# Binder notes: Blue (type 1) copper domain-containing protein

Target, Blue (type 1) copper domain-containing protein (Bacteroidota/Chlorobiota group): MNKKNRISIVLLMGCLAITSCGKKDAATTEEPTEINETTSDEGHPAAASNVLVITGDDQMQFNTKELRAEAGKPITLTLKHIGKIPKQAMGHNIVILQEGTNEADFAVKAAAAQETDYIPASEKSSIIAHTKLLGGGEQDTIEFTIDKKGTYNFLCSFPGHFAMMKGVLIVE
Starting binder, and the first reference: DDDEDEARLIRIEIKQYLRILRRFIRKYKRKIDSNGGDDEFTDDDREIYRRLRRLYYKYKKYLESN

Folding the sequences together gives this model.
Amino acid sequence: MNKKNRISIVLLMGCLAITSCGKKDAATTEEPTEINETTSDEGHPAAASNVLVITGDDQMQFNTKELRAEAGKPITLTLKHIGKIPKQAMGHNIVILQEGTNEADFAVKAAAAQETDYIPASEKSSIIAHTKLLGGGEQDTIEFTIDKKGTYNFLCSFPGHFAMMKGVLIVE
Amino acid sequence: DDDEDEARLIRIEIKQYLRILRRFIRKYKRKIDSNGGDDEFTDDDREIYRRLRRLYYKYKKYLESN
Repeated sequence: MNKKNRISIVLLMGCLAITSCGKKDAATTEEPTEINETTSDEGHPAAASNVLVITGDDQMQFNTKELRAEAGKPITLTLKHIGKIPKQAMGHNIVILQEGTNEADFAVKAAAAQETDYIPASEKSSIIAHTKLLGGGEQDTIEFTIDKKGTYNFLCSFPGHFAMMKGVLIVE
Repeated sequence: DDDEDEARLIRIEIKQYLRILRRFIRKYKRKIDSNGGDDEFTDDDREIYRRLRRLYYKYKKYLESN
């Protein structure tokens, strides 16, 4: 248990918040940003939004471990690969798993599925949705709906990436 | 507890990834050492090589520590 904390000590090196929130309350920008900022103070800065963006980089990281969406409405999820390394060496996808799926077991089977870009055909019933496998500079957008509120695991299925590239989609 | 099983699986996955990294590090090194003899060499190849090496040594060190 404690050994995980020592290993992940370096996790916060590059995530500097960009807080250049305009100090001026002027203009008509209040409608898109001001009210939403107030809501984020309830201990969870990210509000549920069914238009989601997540990035993967050349450091084998998603930019977040948590996504939130509203149940019963279409979710539009965009993965952007913001690195330079090509797909064959630093491929990224995002795979949304059904509740109760053993994600480590899934990742092992996925790693053997090179012919299908690491989407194992035997596990298709465990997948709610997945993007294409991306190389640096690419992006893909998928649309799916989850009706049942809950917590759904997501991961990158490229061999060896699951360890660092996983998180949860909270459907509320 | 699943934390120790997860740590074991992470080591297995990192070993798999190190094999991929090593293969591509060799590929890009040959391309750089040949100065792009087949005319596919770019400045991006040097940057990719550097990123692959940084990842390799980072995760190799992780395995030695765990």

Every structure, contact and change in binding described here was computed by a model; none of it was measured.

## Helix 2 and the D58 loop

The first candidate carried Y62F, near the end of the binder's helix 2. In the reference, Y62 had no lasting contact with the target. For the Y62F variant, the predicted strength of binding persisted, and the reference stayed as it was. F62 had no lasting contact either. The change removed only a hydroxyl, and at a position this loosely engaged that probably mattered little.

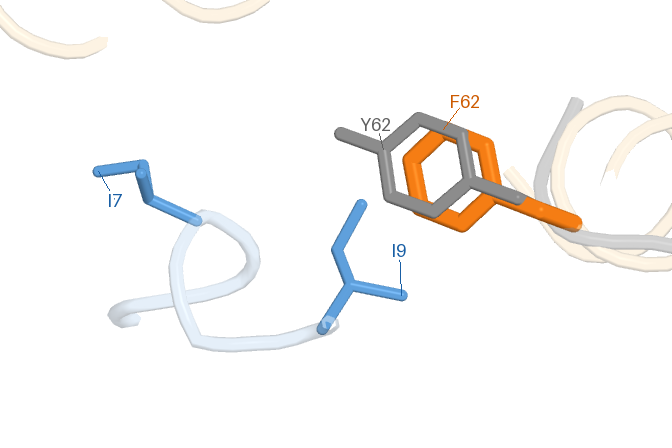
Close-up of Y62F with the target's I7 and I9; the old side chain is gray, the new one orange and the target's residues blue. Throughout, dashed lines are the polar contacts of just the one model drawn; the discussion ignores those that don't recur across predictions.

The next candidate carried R51Y, in the middle of helix 2. R51 lay against the target's D58, K84 and I85 and formed a salt bridge with D58. In this model, R51Y appeared to leave the binder much worse at binding the target, so the reference was kept. Y51 made a hydrogen bond to the backbone of D58 and still touched I85, but the binder settled into a shifted pose and L55 lost its contact with the target's M90. The likely reason is charge: tyrosine is neutral and cannot replace arginine's salt bridge to an acidic residue.

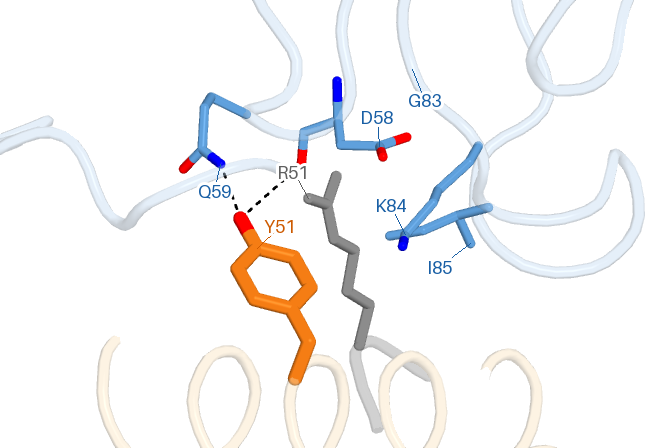
Close-up of R51Y with the target's D58, Q59, G83, K84 and I85.

## Helix 1 at P159

This candidate changed Q16V on helix 1. Q16 made only slight contact with the target's A111 and P159. Re: Q16V on this binder, the model predicted tighter binding, and the variant became the new reference. V16 sat firmly against P159 and G160. Elsewhere, the binder's E13 gained contact with A163 and K58 gained a hydrogen bond to Q59, while L55's hold on M90 weakened. A plausible reading is that a small greasy side chain suits the nonpolar surface at P159 better than a polar amide does.

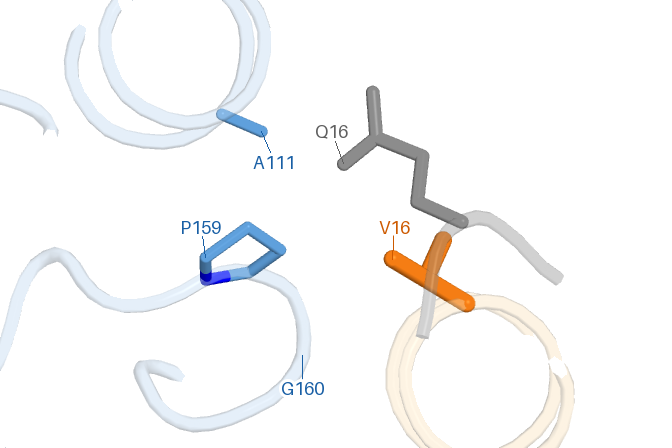
Close-up of Q16V with the target's A111, P159 and G160.

## Helix 2 from E47 to its end

L55H came next. In the new reference, L55 only grazed the target's D58, Q59, I85 and M90. Honestly, the L55H mutant looked like a big step backward in predicted binding, and it was dropped. H55 touched Q59 and M90 and made a hydrogen bond to the backbone of D58, so it had gained contacts locally. The pose shifted, however, and E13 lost its hydrogen bond to the backbone of F162. The contacts alone do not account for so large a drop; histidine's polarity beside M90 may have contributed.

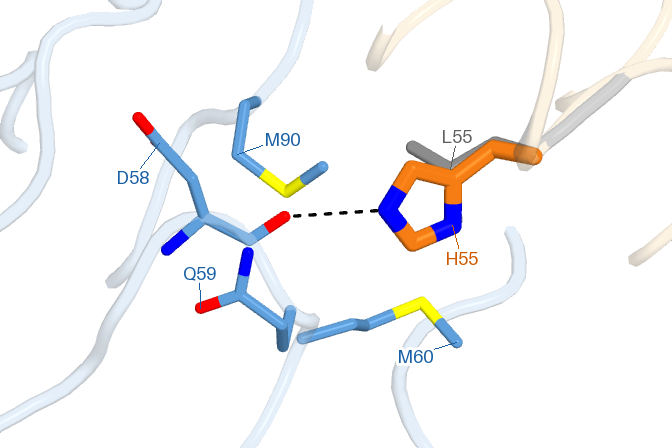
Close-up of L55H, the old binder laid onto the new pose, with the target's D58, Q59, M60 and M90.

K58R followed, one turn further along. K58 lay against the target's M13 and L16 and made a hydrogen bond to Q59. For the K58R variant, the predicted strength of binding shrank, and the reference did not change. R58 kept none of those contacts in a lasting form. Both residues are positively charged, so charge alone was probably not what mattered; the larger arginine may simply have fitted less well.

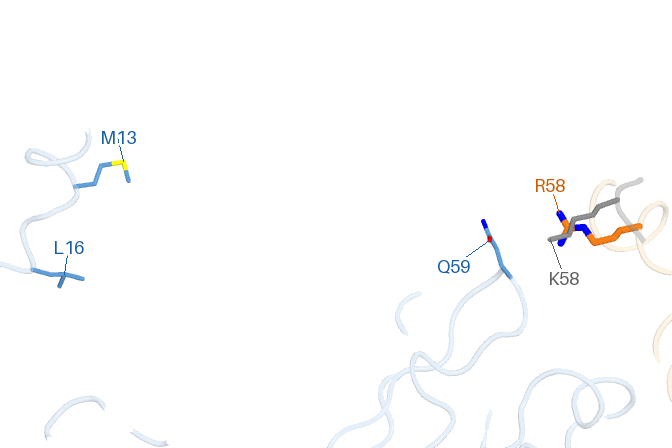
Close-up of K58R with the target's M13, L16 and Q59.

Two changes were then made together: E47F, early in helix 2, and N66T, at the binder's last residue. E47 made faint contact with the target's K84, and N66 made no lasting contact. In this model, the pair appeared to leave the binder no better or worse at binding the target, and it was not carried forward. F47 rested on K84 and T66 remained free of the target. The pose shifted, with helix 1 trading some contacts around F162 and A163 for others at V108 and P159. Those gains and losses may have offset each other, though the two changes cannot be separated.

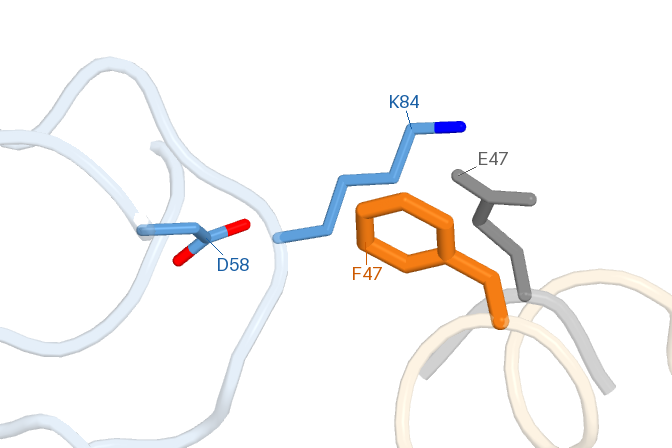
Close-up of E47F with the target's D58 and K84.

Position 62 came up again with Y62L. In the current reference, Y62 rested on the target's I9. Re: Y62L on this binder, the model predicted much looser binding, and the reference stood. L62 had no lasting contact with the target. E13 also lost its contact with F162 and K58 its hydrogen bond to Q59, while Y28 gained contact with P86. Since Y62F had cost nothing, the aromatic ring probably mattered more here than the hydroxyl, although one weak contact hardly explains the size of the loss.

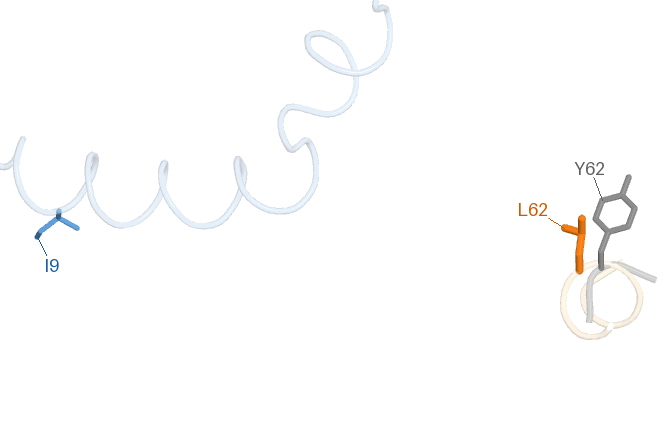
Close-up of Y62L with the target's I9.

## Around F162, M90 and F158

This candidate carried E13N, on the face of helix 1 that meets the target's G160 to A163 stretch. E13 touched G160, F162 and A163 and made a hydrogen bond to the backbone of F162. Honestly, the E13N mutant looked like a wash in predicted binding, and the reference was kept. N13 made hydrogen bonds to the backbones of A107 and G160, and its own backbone also bonded with that of G160. The pose shifted, bringing L9 to V108 but loosening V16 from G160 and Y17 from M90. One polar side chain had replaced another, and new hydrogen bonds may have made up for lost contacts.

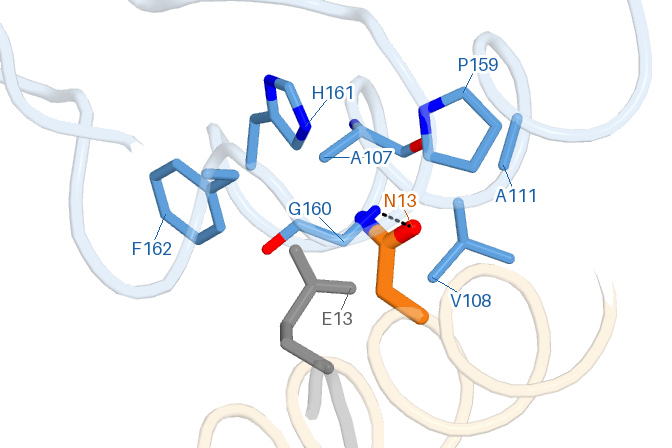
Close-up of E13N with the target's A107, V108, A111, P159, G160, H161 and F162.

L55F returned to the position beside M90, where L55 still made only light contact with D58, Q59, I85 and M90. For the L55F variant, the predicted strength of binding persisted, and the change was not kept. F55 settled against Q59, M60 and M90, while a shifted pose cost E13 its contact with A163 and V16 its contact with G160. Unlike histidine, phenylalanine is nonpolar, which probably helped the position tolerate it.

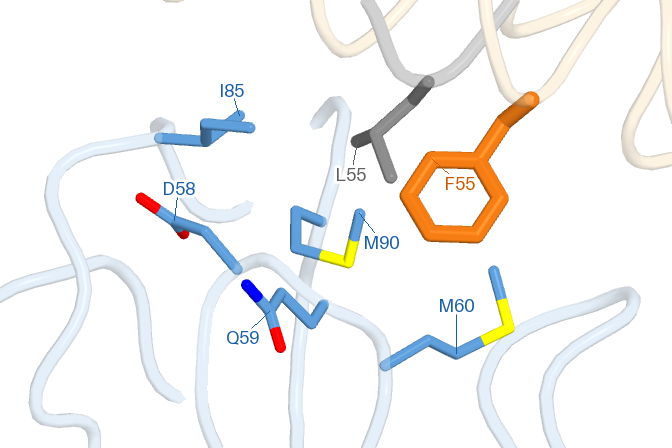
Close-up of L55F with the target's D58, Q59, M60, I85 and M90.

The following candidate combined I20K and F24D, both on helix 1. I20 lay on the target's F158 and P159, and F24 on Q88 and A89. In this model, the pair appeared to leave the binder much worse at binding the target, and the reference was unchanged. K20 kept F158 and made a hydrogen bond to the backbone of Q88, but lost P159; D24 kept only A89. The likely reason is that two charged side chains had replaced greasy ones on a largely nonpolar surface. Their separate shares are unknown.

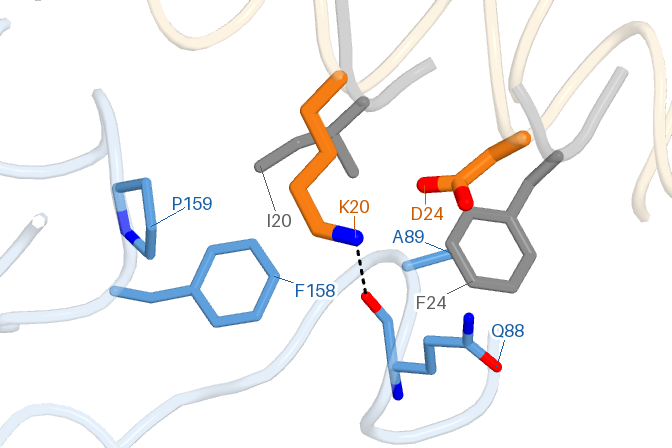
Close-up of I20K and F24D with the target's Q88, A89, F158 and P159.

R54Q and Y59F were tried together on helix 2. R54 had no lasting contact with the target, while Y59 rested on its M13 and M60. Re: R54Q with Y59F on this binder, the model predicted binding just like the reference's, so neither change was adopted. Q54 brushed Q59, and F59 kept M60 but lost M13. Keeping an aromatic ring against M60 may be why the loss of the hydroxyl was tolerated.

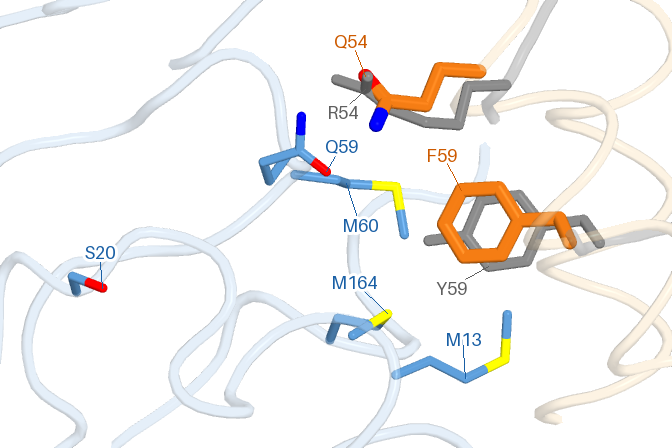
Close-up of Y59F and R54Q with the target's M13, S20, Q59, M60 and M164.

E13L then revisited helix 1, where E13 still touched G160, F162 and A163 and bonded to the backbone of F162. Honestly, the E13L mutant looked like an improvement in predicted binding, and it became the new reference. L13 turned up against A107 and V108. In the shifted pose, E6 reached A104, L9 reached V108 and I10 reached F162, while V16 and Y17 both let go of G160. Leucine probably suits the nonpolar A107 and V108 better than a charged side chain would.

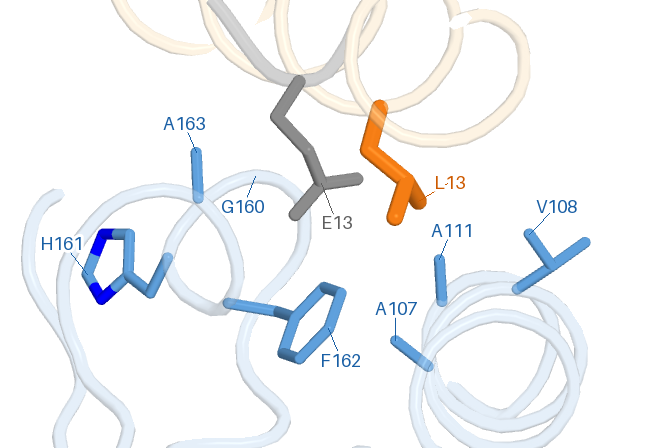
Close-up of E13L with the target's A107, V108, A111, G160, H161, F162 and A163.

## From the end of helix 1 to K84 and D105

S34A sat at the far end of helix 1, where S34 had no lasting contact with the target. For the S34A variant, the predicted strength of binding persisted, and the reference stayed. A34 was equally remote. Y17 gained a hydrogen bond to H161, with no visible benefit. A small change this far from the target would be expected to do little.

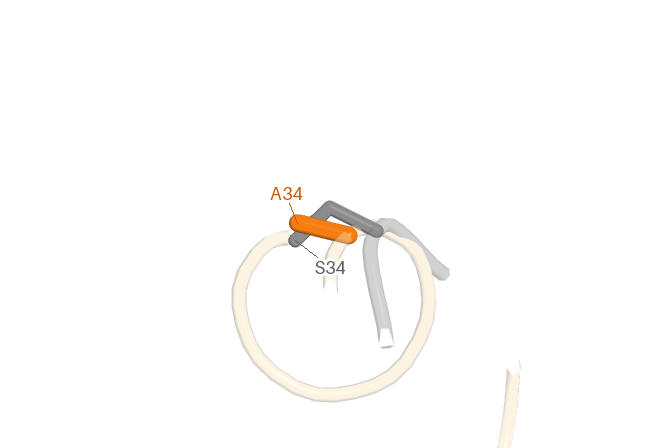
Close-up of S34A, where no target residue is close enough to be drawn.

I10M changed a helix 1 residue that lay against the target's F162 and A163. In this model, I10M appeared to leave the binder worse at binding the target, and it was set aside. M10 touched the same two residues, and Y17 again gained a hydrogen bond to H161. The contacts therefore do not explain the loss; methionine's greater flexibility is one possible cause.

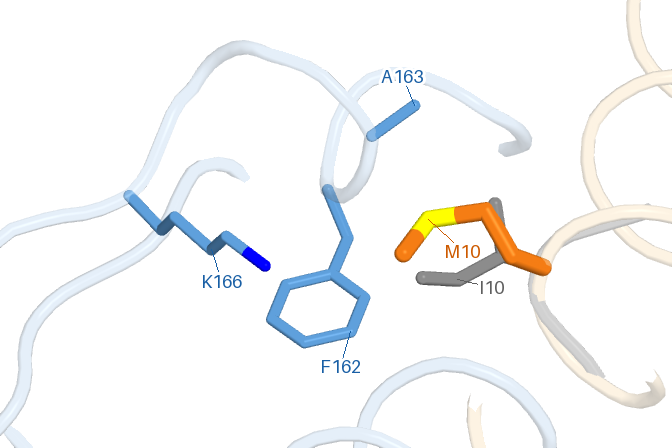
Close-up of I10M with the target's F162, A163 and K166.

D44G removed a side chain at the start of helix 2, where D44 formed a salt bridge with the target's K84. Re: D44G on this binder, the model predicted binding on a par with the reference, which was retained. G44 had no lasting contact, and the binder's R51 was left near K84, like charge facing like. The salt bridge seems to have contributed little on its own.

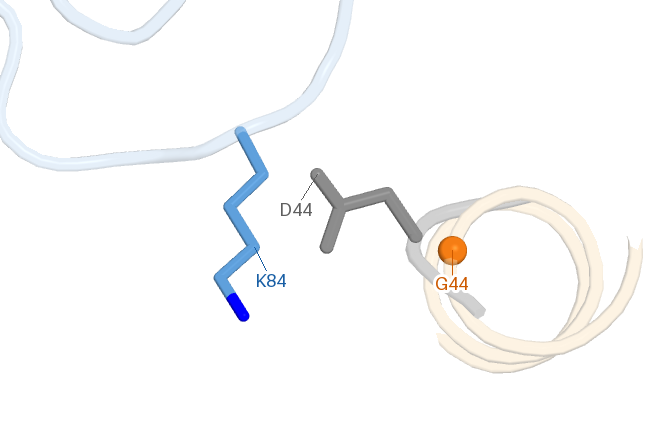
Close-up of D44G with the target's K84.

L9K and Y17F were made together on helix 1. L9 lay against the target's A104 and V108. Y17 touched M60, F158 and H161 and made a hydrogen bond to the backbone of A89. Honestly, the double mutant looked like an improvement in predicted binding, and it became the new reference. K9 kept both of its neighbors and added a salt bridge with D105, although the binder's D5 now sat close to that same acidic residue. F17 gave up the hydrogen bond but kept its other contacts and added M90. The new charge pairing is a plausible contributor, but the two changes were never tested apart.

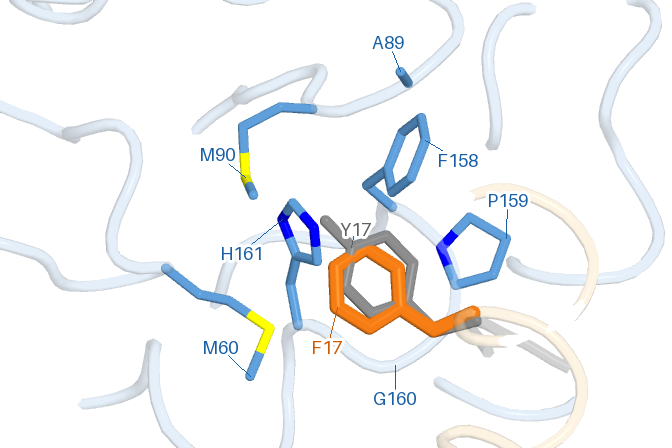
Close-up of Y17F with the target's M60, A89, M90, F158, P159, G160 and H161.

The last candidate paired R23K, on helix 1, with another Y62F. Neither R23 nor Y62 had lasting contact with the target. For this variant, the predicted strength of binding persisted, and the reference was left alone. K23 and F62 made no lasting contact either. R23K preserved the positive charge and Y62F the ring, which fits the lack of effect.

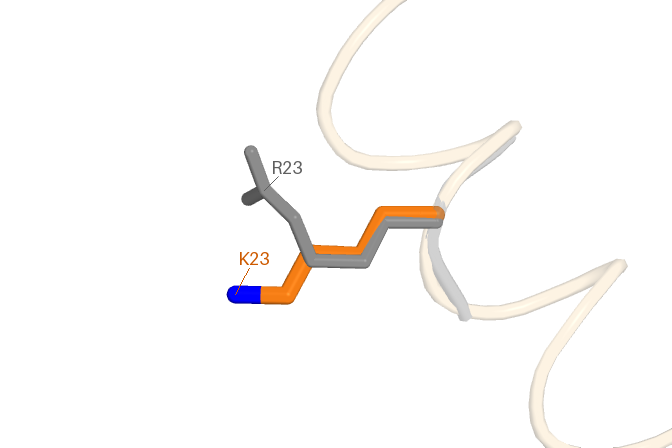
Close-up of R23K, where no target residue is close enough to be drawn.

## The final design

The best design overall was therefore the L9K and Y17F candidate, which also carried Q16V and E13L. Its predicted binding was much stronger than the starting binder's, and the model was confident of the interface.

Final design: DDDEDEARKIRILIKVFLRILRRFIRKYKRKIDSNGGDDEFTDDDREIYRRLRRLYYKYKKYLESN

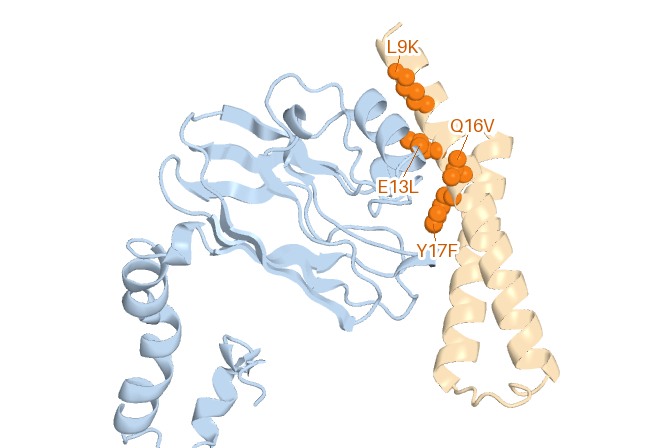
The whole final complex, with the target in pale blue, the binder in pale orange and the side chains that differ from the start as orange spheres.

## What this target wants from a binder

The predictions favored a helix 1 that is mostly greasy where it meets the target. Position 16 did better with valine than with glutamine beside P159, and position 13 did better with leucine than with glutamate; asparagine there merely held even. Isoleucine was preferred to methionine at position 10. I20 and F24 are best left nonpolar, since charging both was predicted to be very costly, though which one mattered more is unknown.

Charge was favored where it met its opposite. R51 opposite D58 was the clearest case on helix 2, at least against tyrosine. K9 opposite D105 looked promising, but it arrived together with Y17F. Not every salt bridge counted, as losing D44's link to K84 made no predicted difference.

Along the rest of helix 2, position 55 accepted leucine or phenylalanine but not histidine, and position 58 favored lysine over arginine. Position 62 tolerated either aromatic residue but not leucine. Position 59 appeared to manage with phenylalanine, though that was tested only alongside R54Q.

The predictions advise against putting polar or charged groups on the nonpolar surfaces, and against judging a change by its local contacts alone: L55H gained some and still fared badly.